The target is a bacterial methylated-DNA--protein-cysteine methyltransferase.

Target sequence: MKKQNNQPWYFNTFATQACDVTLVGSDEGLHILHLETGEGKKDGFIIEQDWIEDNARFSDVKQQLIEYFSGSRQDFDLSTPLAPIGTPFQQSVWHALNQIQTGSTCRYMDIANQIHNPKAVRAVGAAIGKNPIPVIIPCHRVVGANGSLTGFAHGIPMKQTLLNLEGVSF

Starting minibinder sequence: QPKSLEDLSEDERDELEDVVDDHVAEQSKANKEARPKSAEEFARRIAEREDNPRYYRLALSLLPKLGYDDAFFAELAQ

Here is the predicted structure of the unmutated complex.
């Protein structure tokens, strides 16, 4: 995870009904949403020593995530801008994920087609797995053939939880 | 300097995979005549564009593990 330029980064850690969440960002906006599930490839997340704890930052994101995990909210209406960091290709994939409506799913090939790059499906899957702002950028809404959950960077049980909260049965 | 994929840190490995995936995405949109026809040609292009000769052997070792083998590039060039 890479800090861009020398601006300070801030973090805010809080509990939800599903897990602890750490938000990390800067004056540009939110860079990282970490779900402390203890599972998946993102397990072992480290808050860097030069990040500044600021529990007033990203308060709209915090409140709406608490509501989402309680089941009282399904869509986000944030004033904090999203500033995920990644390559231009990764950015195009994450932008396409934002078009998937709550309560809907799509397949990896659908995303590859949406960004006009159907021969790069493996690369699309990799970019989806590297989504730094899960839940809000809805990588959990991409599923495999026959609705297989296939994987999730924070563990398949959390992917199932997110889909269940959004009214999708798997 | 790493001599093989196994010598890379997790961050170095992730960076290399990102570079490879970004190049694949770029080449799949190019004119088919300009597309690389083999994993070896693709690895040479990565090393040249990144100005890093060690990327040639690293990418060449990594590509089949990601499914970007000679069959993939042969189909891409059609």
């Amino acid at each position: 995870m890479k800090k861009q330029n020398n601006q300070p980064w801030y973090f805010n850690t809080f509990a939800t009904q599903a897990c602890d969440v750490t938000l990390v960002g800067s004056d540009e906006g939110l860079h990282i949403l970490h779900l402390e599930t203890g599972e998946g490839k993102k397990d072992g997340f480290i808050i860097e020593q030069d990040w500044i704890e600021d529990n007033a930052r990203f308060s709209d994101v915090k409140q709406q995530l608490i509501e989402y995990f309680s089941g009282s909210r399904q869509d986000f209406d944030l004033s904090t801008p999203l500033a995920p960091i990644g390559t231009p290709f990764q950015q195009s994939v994450w932008h396409a994920l934002n078009q998937i409506q709550t309560g809907s799913t799509c397949r990896y090939m659908d995303i590859a087609n949406q960004i006009h790059n159907p021969k790069a499906v493996r690369a699309v899957g990799a970019a989806i797995g590297k989504n730094p702002i899960p839940v809000i950028i809805p990588c959990h809404r991409v599923v495999g053939a026959n609705g297989s959950l296939t994987g999730f960077a924070h563990g398949i049980p959390m992917k199932q939880t997110l889909l269940n909260l959004e009214g999708v049965s798997f | 300097q790493p001599k093989s994929l196994e010598d890379l840190s997790e961050d170095e490995r992730d960076e290399l995979e990102d570079v490879v995936d970004d190049h694949v995405a770029e080449q799949s949109k190019a004119n088919k005549e300009a597309r690389p026809k083999s994993a070896e040609e693709f690895a040479r292009r990565i090393a040249e564009r990144e100005d890093n000769p060690r990327y040639y052997r690293l990418a060449l070792s990594l590509l089949p593990k990601l499914g970007y083998d000679d069959a993939f590039f042969a189909e891409l060039a059609q």

All structures and binding changes here come from a model's prediction of each variant's interface, not from measurement.

Round 1. The template, meaning the best design so far, is the starting binder. What do Asp21Glu in its helix 1 and Leu76Phe in its helix 4 do?

Prediction: The pair is predicted to impair binding. In the template, Asp21 forms a salt bridge with target Arg122 and rests against target Ala123, while Leu76 lies against target Lys119. Both swaps add bulk, but the variant has no reliable pose to show whether either is responsible.

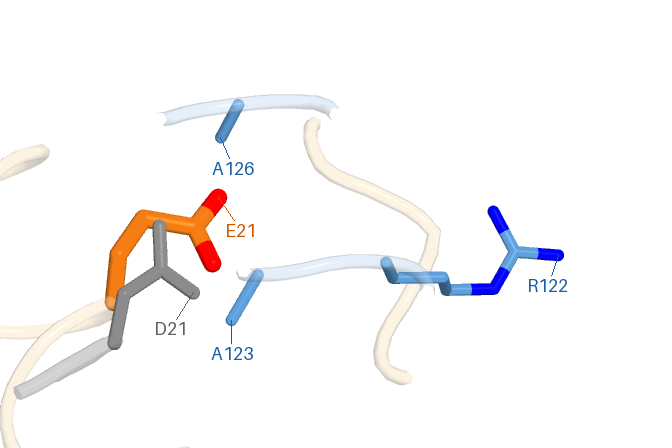
Asp21Glu near target Arg122, Ala123 and Ala126, with the old side chain gray, the new one orange and target residues blue. In every panel, a dashed line is a polar contact in that particular model; the text follows the consensus of the predictions, so the two can differ.

Round 2. How does the binder fare with Asp14Asn, Leu66Met and Phe72Asp?

Prediction: This set is predicted to be harmful. Asp14 hydrogen-bonds through its backbone to target Lys130, Leu66 in helix 3 leans on target Arg122, and Phe72 in helix 4 grazes target Lys119. The swaps remove one charge and put another in place of an aromatic ring, but the uncertain pose leaves their effects unresolved.

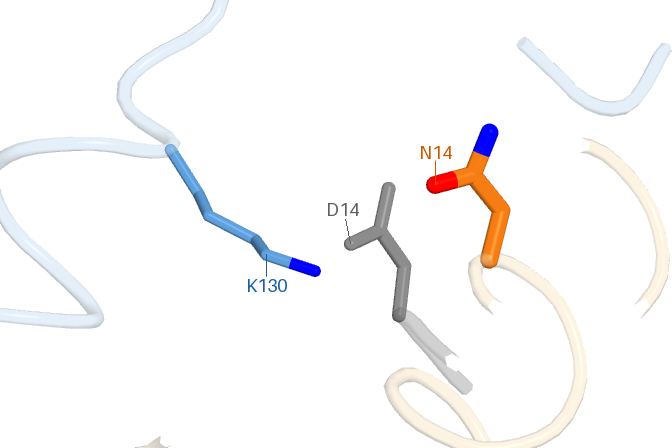
Asp14Asn beside target Lys130.

Round 3. What about Leu76Phe alone?

Prediction: It is predicted to be harmless, with no clear gain, so the template stays. The ring lies against target Lys119 as leucine did. Binder Arg35 also gains contact with that lysine, while binder Lys29 loses contact with target Asn117.

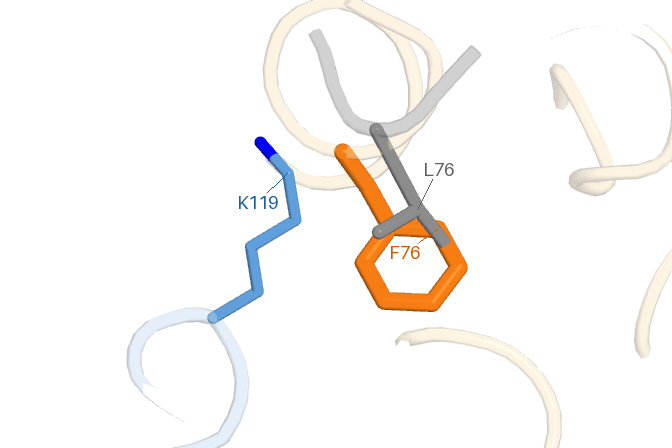
Leu76Phe beside target Lys119.

Round 4. What happens when Asp21Glu is paired with Phe72Tyr?

Prediction: Binding is predicted to be impaired. One swap lengthens the acid paired with target Arg122, and the other adds a hydroxyl near target Lys119. The model cannot place the variant reliably. Asp21Glu is shared with round 1 but has not been tested alone.

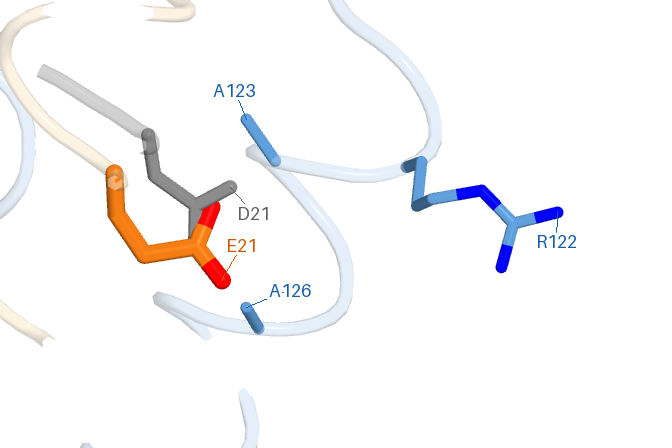
Asp21Glu near target Arg122, Ala123 and Ala126.

Round 5. How do Asp22Glu in helix 1 and Ala34Asp in a binder loop affect binding?

Prediction: They are predicted to be harmless, and the template is unchanged. Asp22 only brushes target Thr87, Pro88 and Phe89. The longer Glu22 hydrogen-bonds to Thr87 and the Phe89 backbone, and also packs against Phe89. Position 34 has no steady contact either way. The contacts do not explain why the added bonds bring no gain.

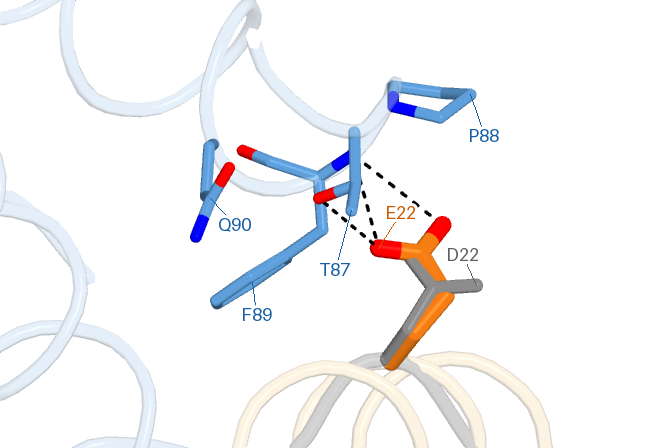
Asp22Glu near target Thr87, Pro88, Phe89 and Gln90.

Round 6. What follows from Asp14Asn, Asp22Glu and Ser28Trp, all in helix 1?

Prediction: The combination is predicted to be harmful. Ser28 hydrogen-bonds to target Asn117, and tryptophan may be too large for its place beside that target loop. Asp14Asn also removes a negative charge near target Lys130. With several swaps and no dependable pose, the cause stays open.

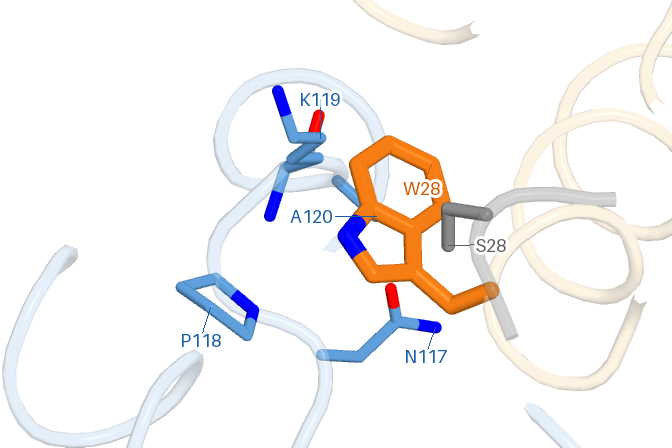
Ser28Trp, laid onto the template's pose, near target Asn117, Pro118, Lys119 and Ala120.

Round 7. What is the effect of Asp11Arg, Asp21Glu and Ser28Ala, also in helix 1?

Prediction: They are predicted to improve binding greatly, and the variant becomes the template. Arg11 skims target Lys3, whereas Asp11 had no steady partner. Glu21 gives up the salt bridge to target Arg122 and lies against target Ala123 and Ala126. Ala28 trades the hydrogen bond to target Asn117 for packing against target Lys119.

Elsewhere, binder Glu17 gains a salt bridge to target Lys130, binder Arg35 meets Lys119, and binder Leu66 leaves Arg122. Helix 1 may be settling into a better fit, though no single swap can take the credit. Asp21Glu, present in two earlier setbacks, evidently can work in other company.

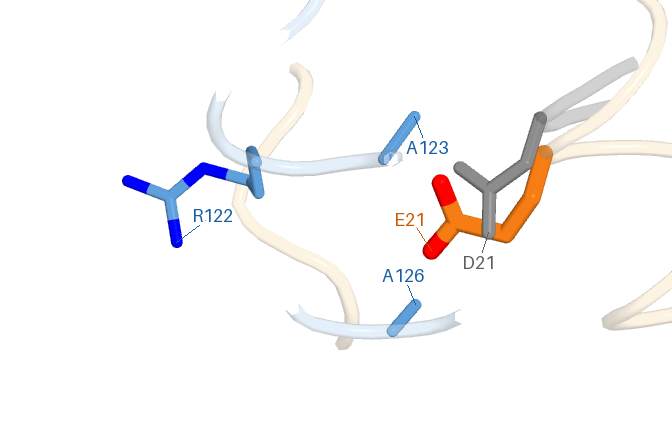
Asp21Glu near target Arg122, Ala123 and Ala126.

Round 8. What does Lys29Thr in helix 1 do to this template?

Prediction: It is predicted to be very harmful, and no reliable pose emerges. Lys29 lies against target Asn117. Threonine is shorter and branches next to the backbone, so it may both lose that contact and suit the helix less well.

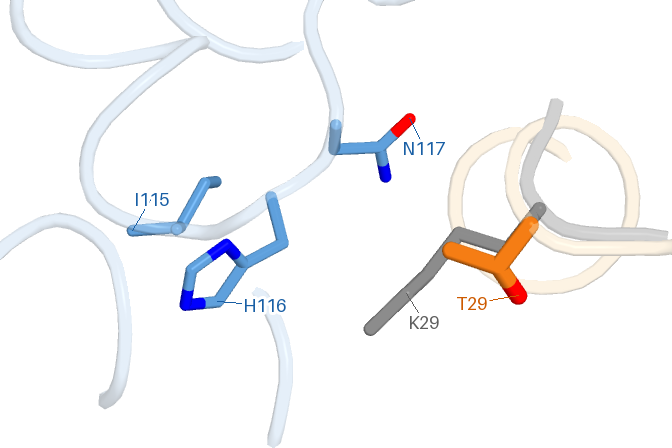
Lys29Thr near target Ile115, His116 and Asn117.

Round 9. How does Leu76Phe fare on the current template?

Prediction: Here it is predicted to be helpful, and it is carried forward. Phe76 keeps leucine's contact with target Lys119. Binder Ala28 now also meets target Ala120, and the backbones of binder Leu66 and Glu75 hydrogen-bond to target Arg122 and Lys119, respectively. Binder Asp22 loses its packing against target Thr87. The ring may help by adjusting its neighbors, an effect that would depend on context, given the neutral round 3.

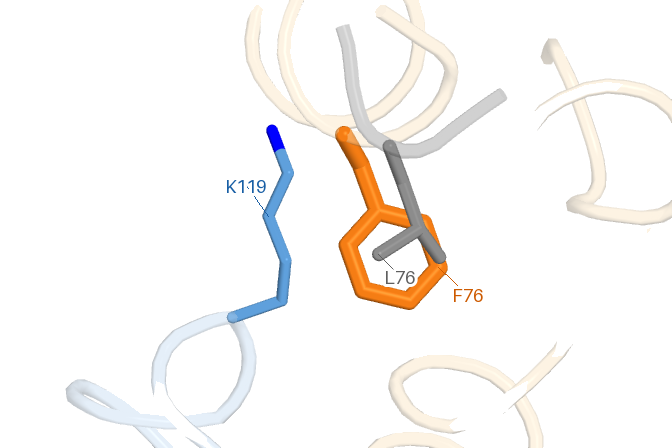
Leu76Phe beside target Lys119.

Round 10. What comes of Leu66Lys in helix 3?

Prediction: The swap is predicted to impair binding severely. Leu66 hydrogen-bonds to target Arg122 through its backbone, which lysine could in principle also do. A positive charge near the arginine, or the loss of leucine's hydrophobic shape, may be the trouble, but the pose is too uncertain to tell.

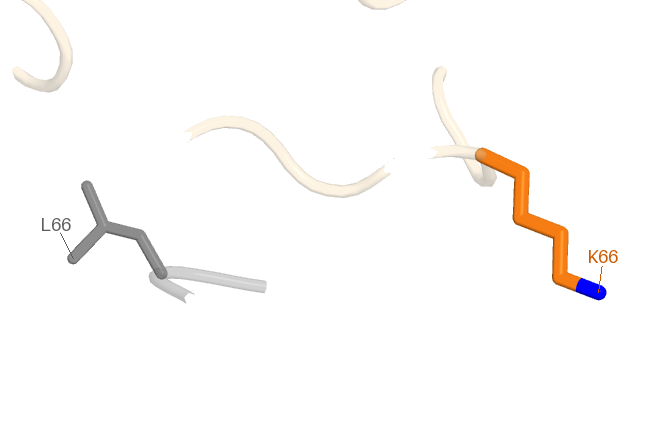
Leu66Lys laid onto the template's pose, with no target residue close enough to be drawn.

Round 11. How do Glu21Val and Ala28Leu change matters?

Prediction: Together they are predicted to be very harmful. Glu21 rests against target Ala123 and Ala126, and Ala28 against target Lys119 and Ala120. Valine shortens the first side chain, while leucine may crowd the second site, as tryptophan may have done. No trustworthy pose is available to separate the two.

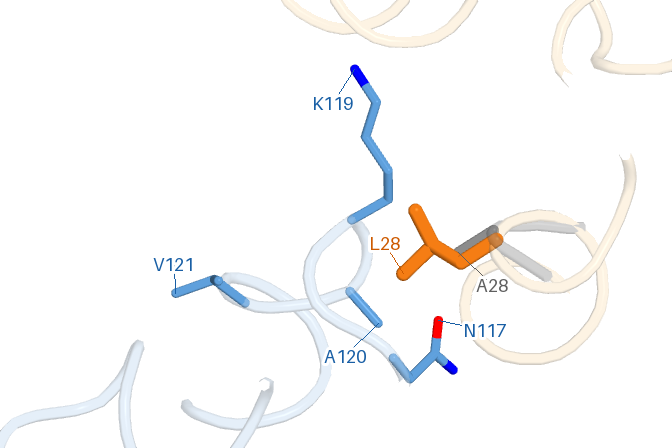
Ala28Leu, laid onto the template's pose, near target Asn117, Lys119, Ala120 and Val121.

Round 12. What does Ala25Gly in helix 1 do?

Prediction: It is predicted to impair binding. Glycine keeps the backbone hydrogen bond to target Asn117 but lacks the methyl group that touches target Phe89. Binder Asp22 gains packing with target Thr87 and Phe89 and a hydrogen bond to the Phe89 backbone. These apparently cannot offset the lost methyl or glycine's tendency to loosen a helix.

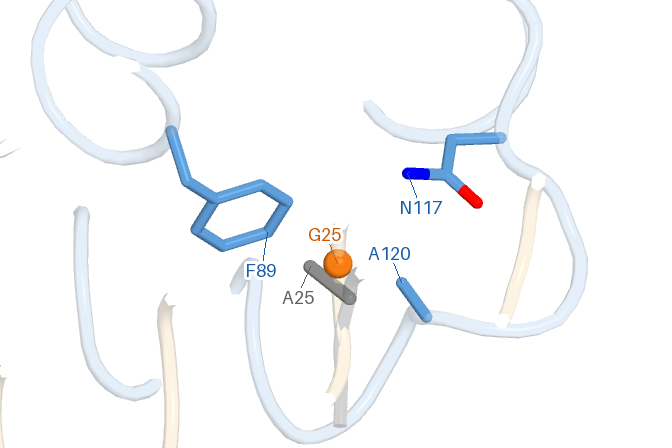
Ala25Gly near target Phe89, Asn117 and Ala120.

Round 13. What is the result of Tyr68Val, in the loop after helix 3?

Prediction: A large impairment of binding is predicted. Tyr68 lies along target Arg122 and hydrogen-bonds to the backbone of target Ala123. Valine, with neither ring nor hydroxyl, makes no steady contact. Binder Glu21, Arg35 and Leu66 also lose contacts, with target Ala123, Lys119 and Arg122 in turn. New salt bridges, from binder Glu21 to target Lys130 and binder Glu75 to Lys119, do not compensate, suggesting that the tyrosine anchors this region.

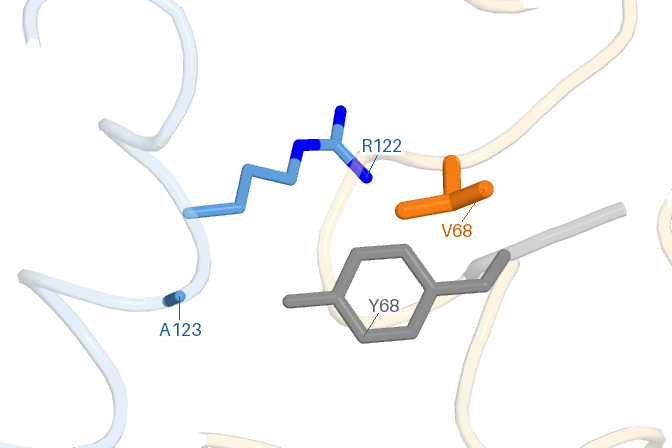
Tyr68Val near target Arg122 and Ala123.

Round 14. How does the binder respond to Asp22Pro?

Prediction: This swap is predicted to be very harmful, and the pose becomes unreliable. Asp22 only grazes target Thr87 and Phe89, so little direct contact is at stake. Proline lacks the backbone NH that a helix needs and probably distorts helix 1.

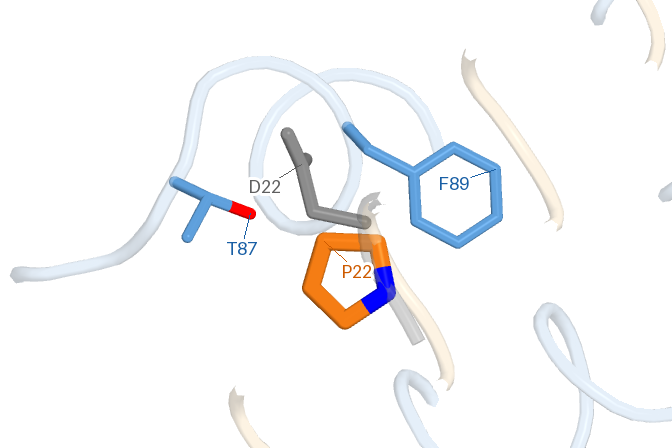
Asp22Pro near target Thr87 and Phe89.

Round 15. And Asp22Glu on its own?

Prediction: It is predicted to improve binding and joins the template. As in round 5, glutamate hydrogen-bonds to target Thr87 and the Phe89 backbone and packs against Phe89. Binder Arg11 gains contact with target Lys2 and binder Asp18 with Thr87, while binder Leu66 loses its bond to target Arg122. The extra reach probably helps, though the neutral round 5 suggests that the surrounding sequence matters.

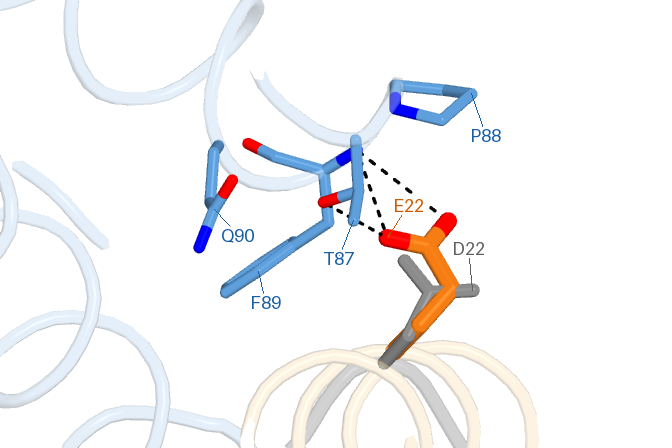
Asp22Glu near target Thr87, Pro88, Phe89 and Gln90.

Round 16. What do Asp51Gly, in a binder loop, and Phe72Tyr do together?

Prediction: The pair is predicted to be helpful, and both swaps are kept. Position 51 has no steady target contact before or after. Tyr72 just reaches target Lys119, where Phe72 had no steady contact in this template, and binder Leu66 regains its backbone bond to target Arg122. These small changes do not fully explain the gain or assign it to either swap.

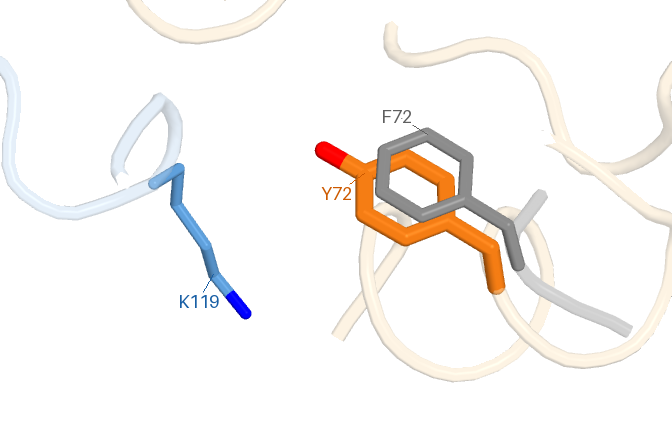
Phe72Tyr beside target Lys119.

Round 17. What about Arg49Lys in helix 2?

Prediction: It is predicted to be harmless but no improvement, so the template stays. Neither side chain makes steady contact with the target, and the positive charge is preserved.

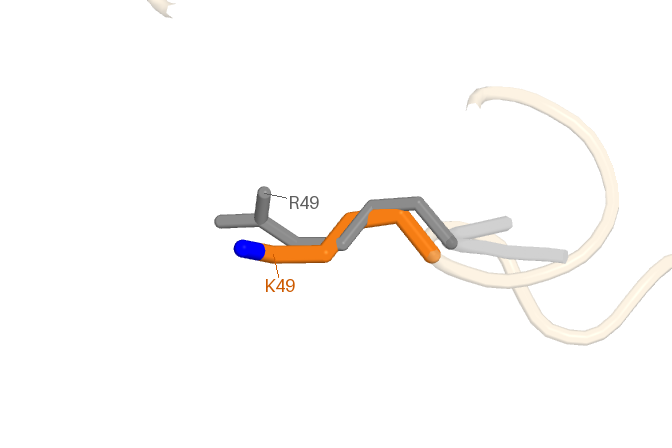
Arg49Lys, with no target residue close enough to be drawn.

Round 18. How do Glu17Tyr in helix 1 and the loop swaps Arg35Asp and Gly67Ser fare?

Prediction: They are predicted to impair binding sharply. Tyrosine cannot keep Glu17's salt bridge to target Lys130. Aspartate removes a like charge near target Lys119, but also the long Arg35 side chain that packs there. Serine restricts the loop where Gly67 brushes target Arg122. Without a credible pose, any of these could be responsible.

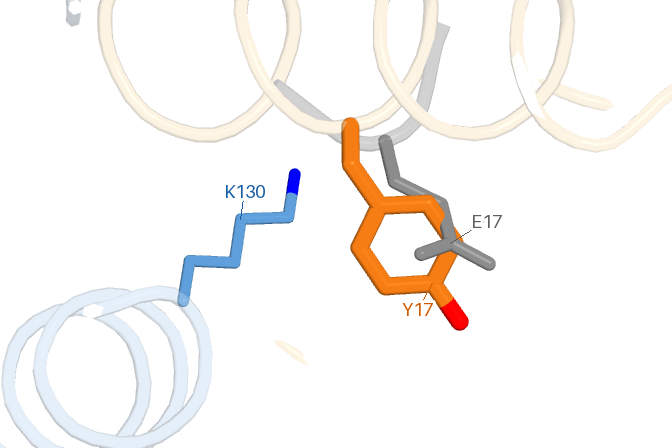
Glu17Tyr beside target Lys130.

The best design overall comes from round 16 and carries Asp11Arg, Asp21Glu, Asp22Glu, Ser28Ala, Asp51Gly, Phe72Tyr and Leu76Phe. It is predicted to bind far better than the starting binder, with a confidently modelled interface.

Final sequence: QPKSLEDLSERERDELEDVVEEHVAEQAKANKEARPKSAEEFARRIAEREGNPRYYRLALSLLPKLGYDDAYFAEFAQ

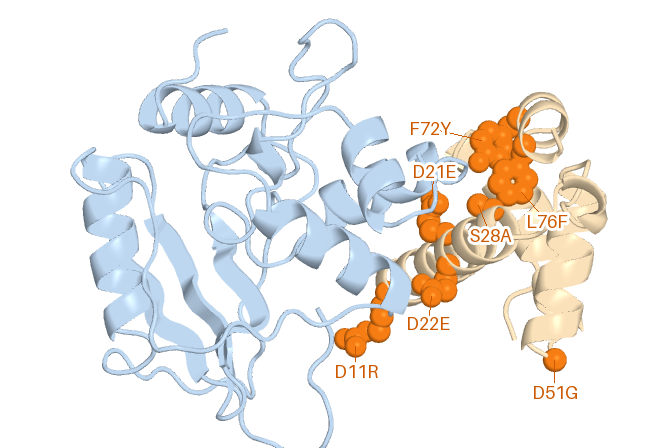
The final complex, with the target pale blue, the binder pale orange and side chains that differ from the start as orange spheres.

For this target, the predictions favor an intact helix 1 with an acidic stretch followed by small side chains. Binder Glu17 and Asp18 form salt bridges with target Lys130, and Asp18 also hydrogen-bonds to target Gln90. Glutamate suits binder position 21, against target Ala126, and position 22, where it reaches target Thr87 and Phe89. Alanine suits position 25, against Phe89, and position 28, against target Lys119 and Ala120. The long binder Lys29 covers target Asn117.

Beyond that helix, the predictions favor tyrosine at binder position 68, engaging target Arg122 and Ala123, and leucine at 66, whose backbone bonds to Arg122. Binder Arg35 and the Glu75 backbone hold target Lys119. Phenylalanine is favored at binder position 76, although it is not among the final design's main contacts.

The predictions disfavor proline at binder position 22, glycine at 25, threonine at 29, lysine at 66 and valine at 68. Bulky residues at 28 also look risky, though they are tested only alongside other swaps.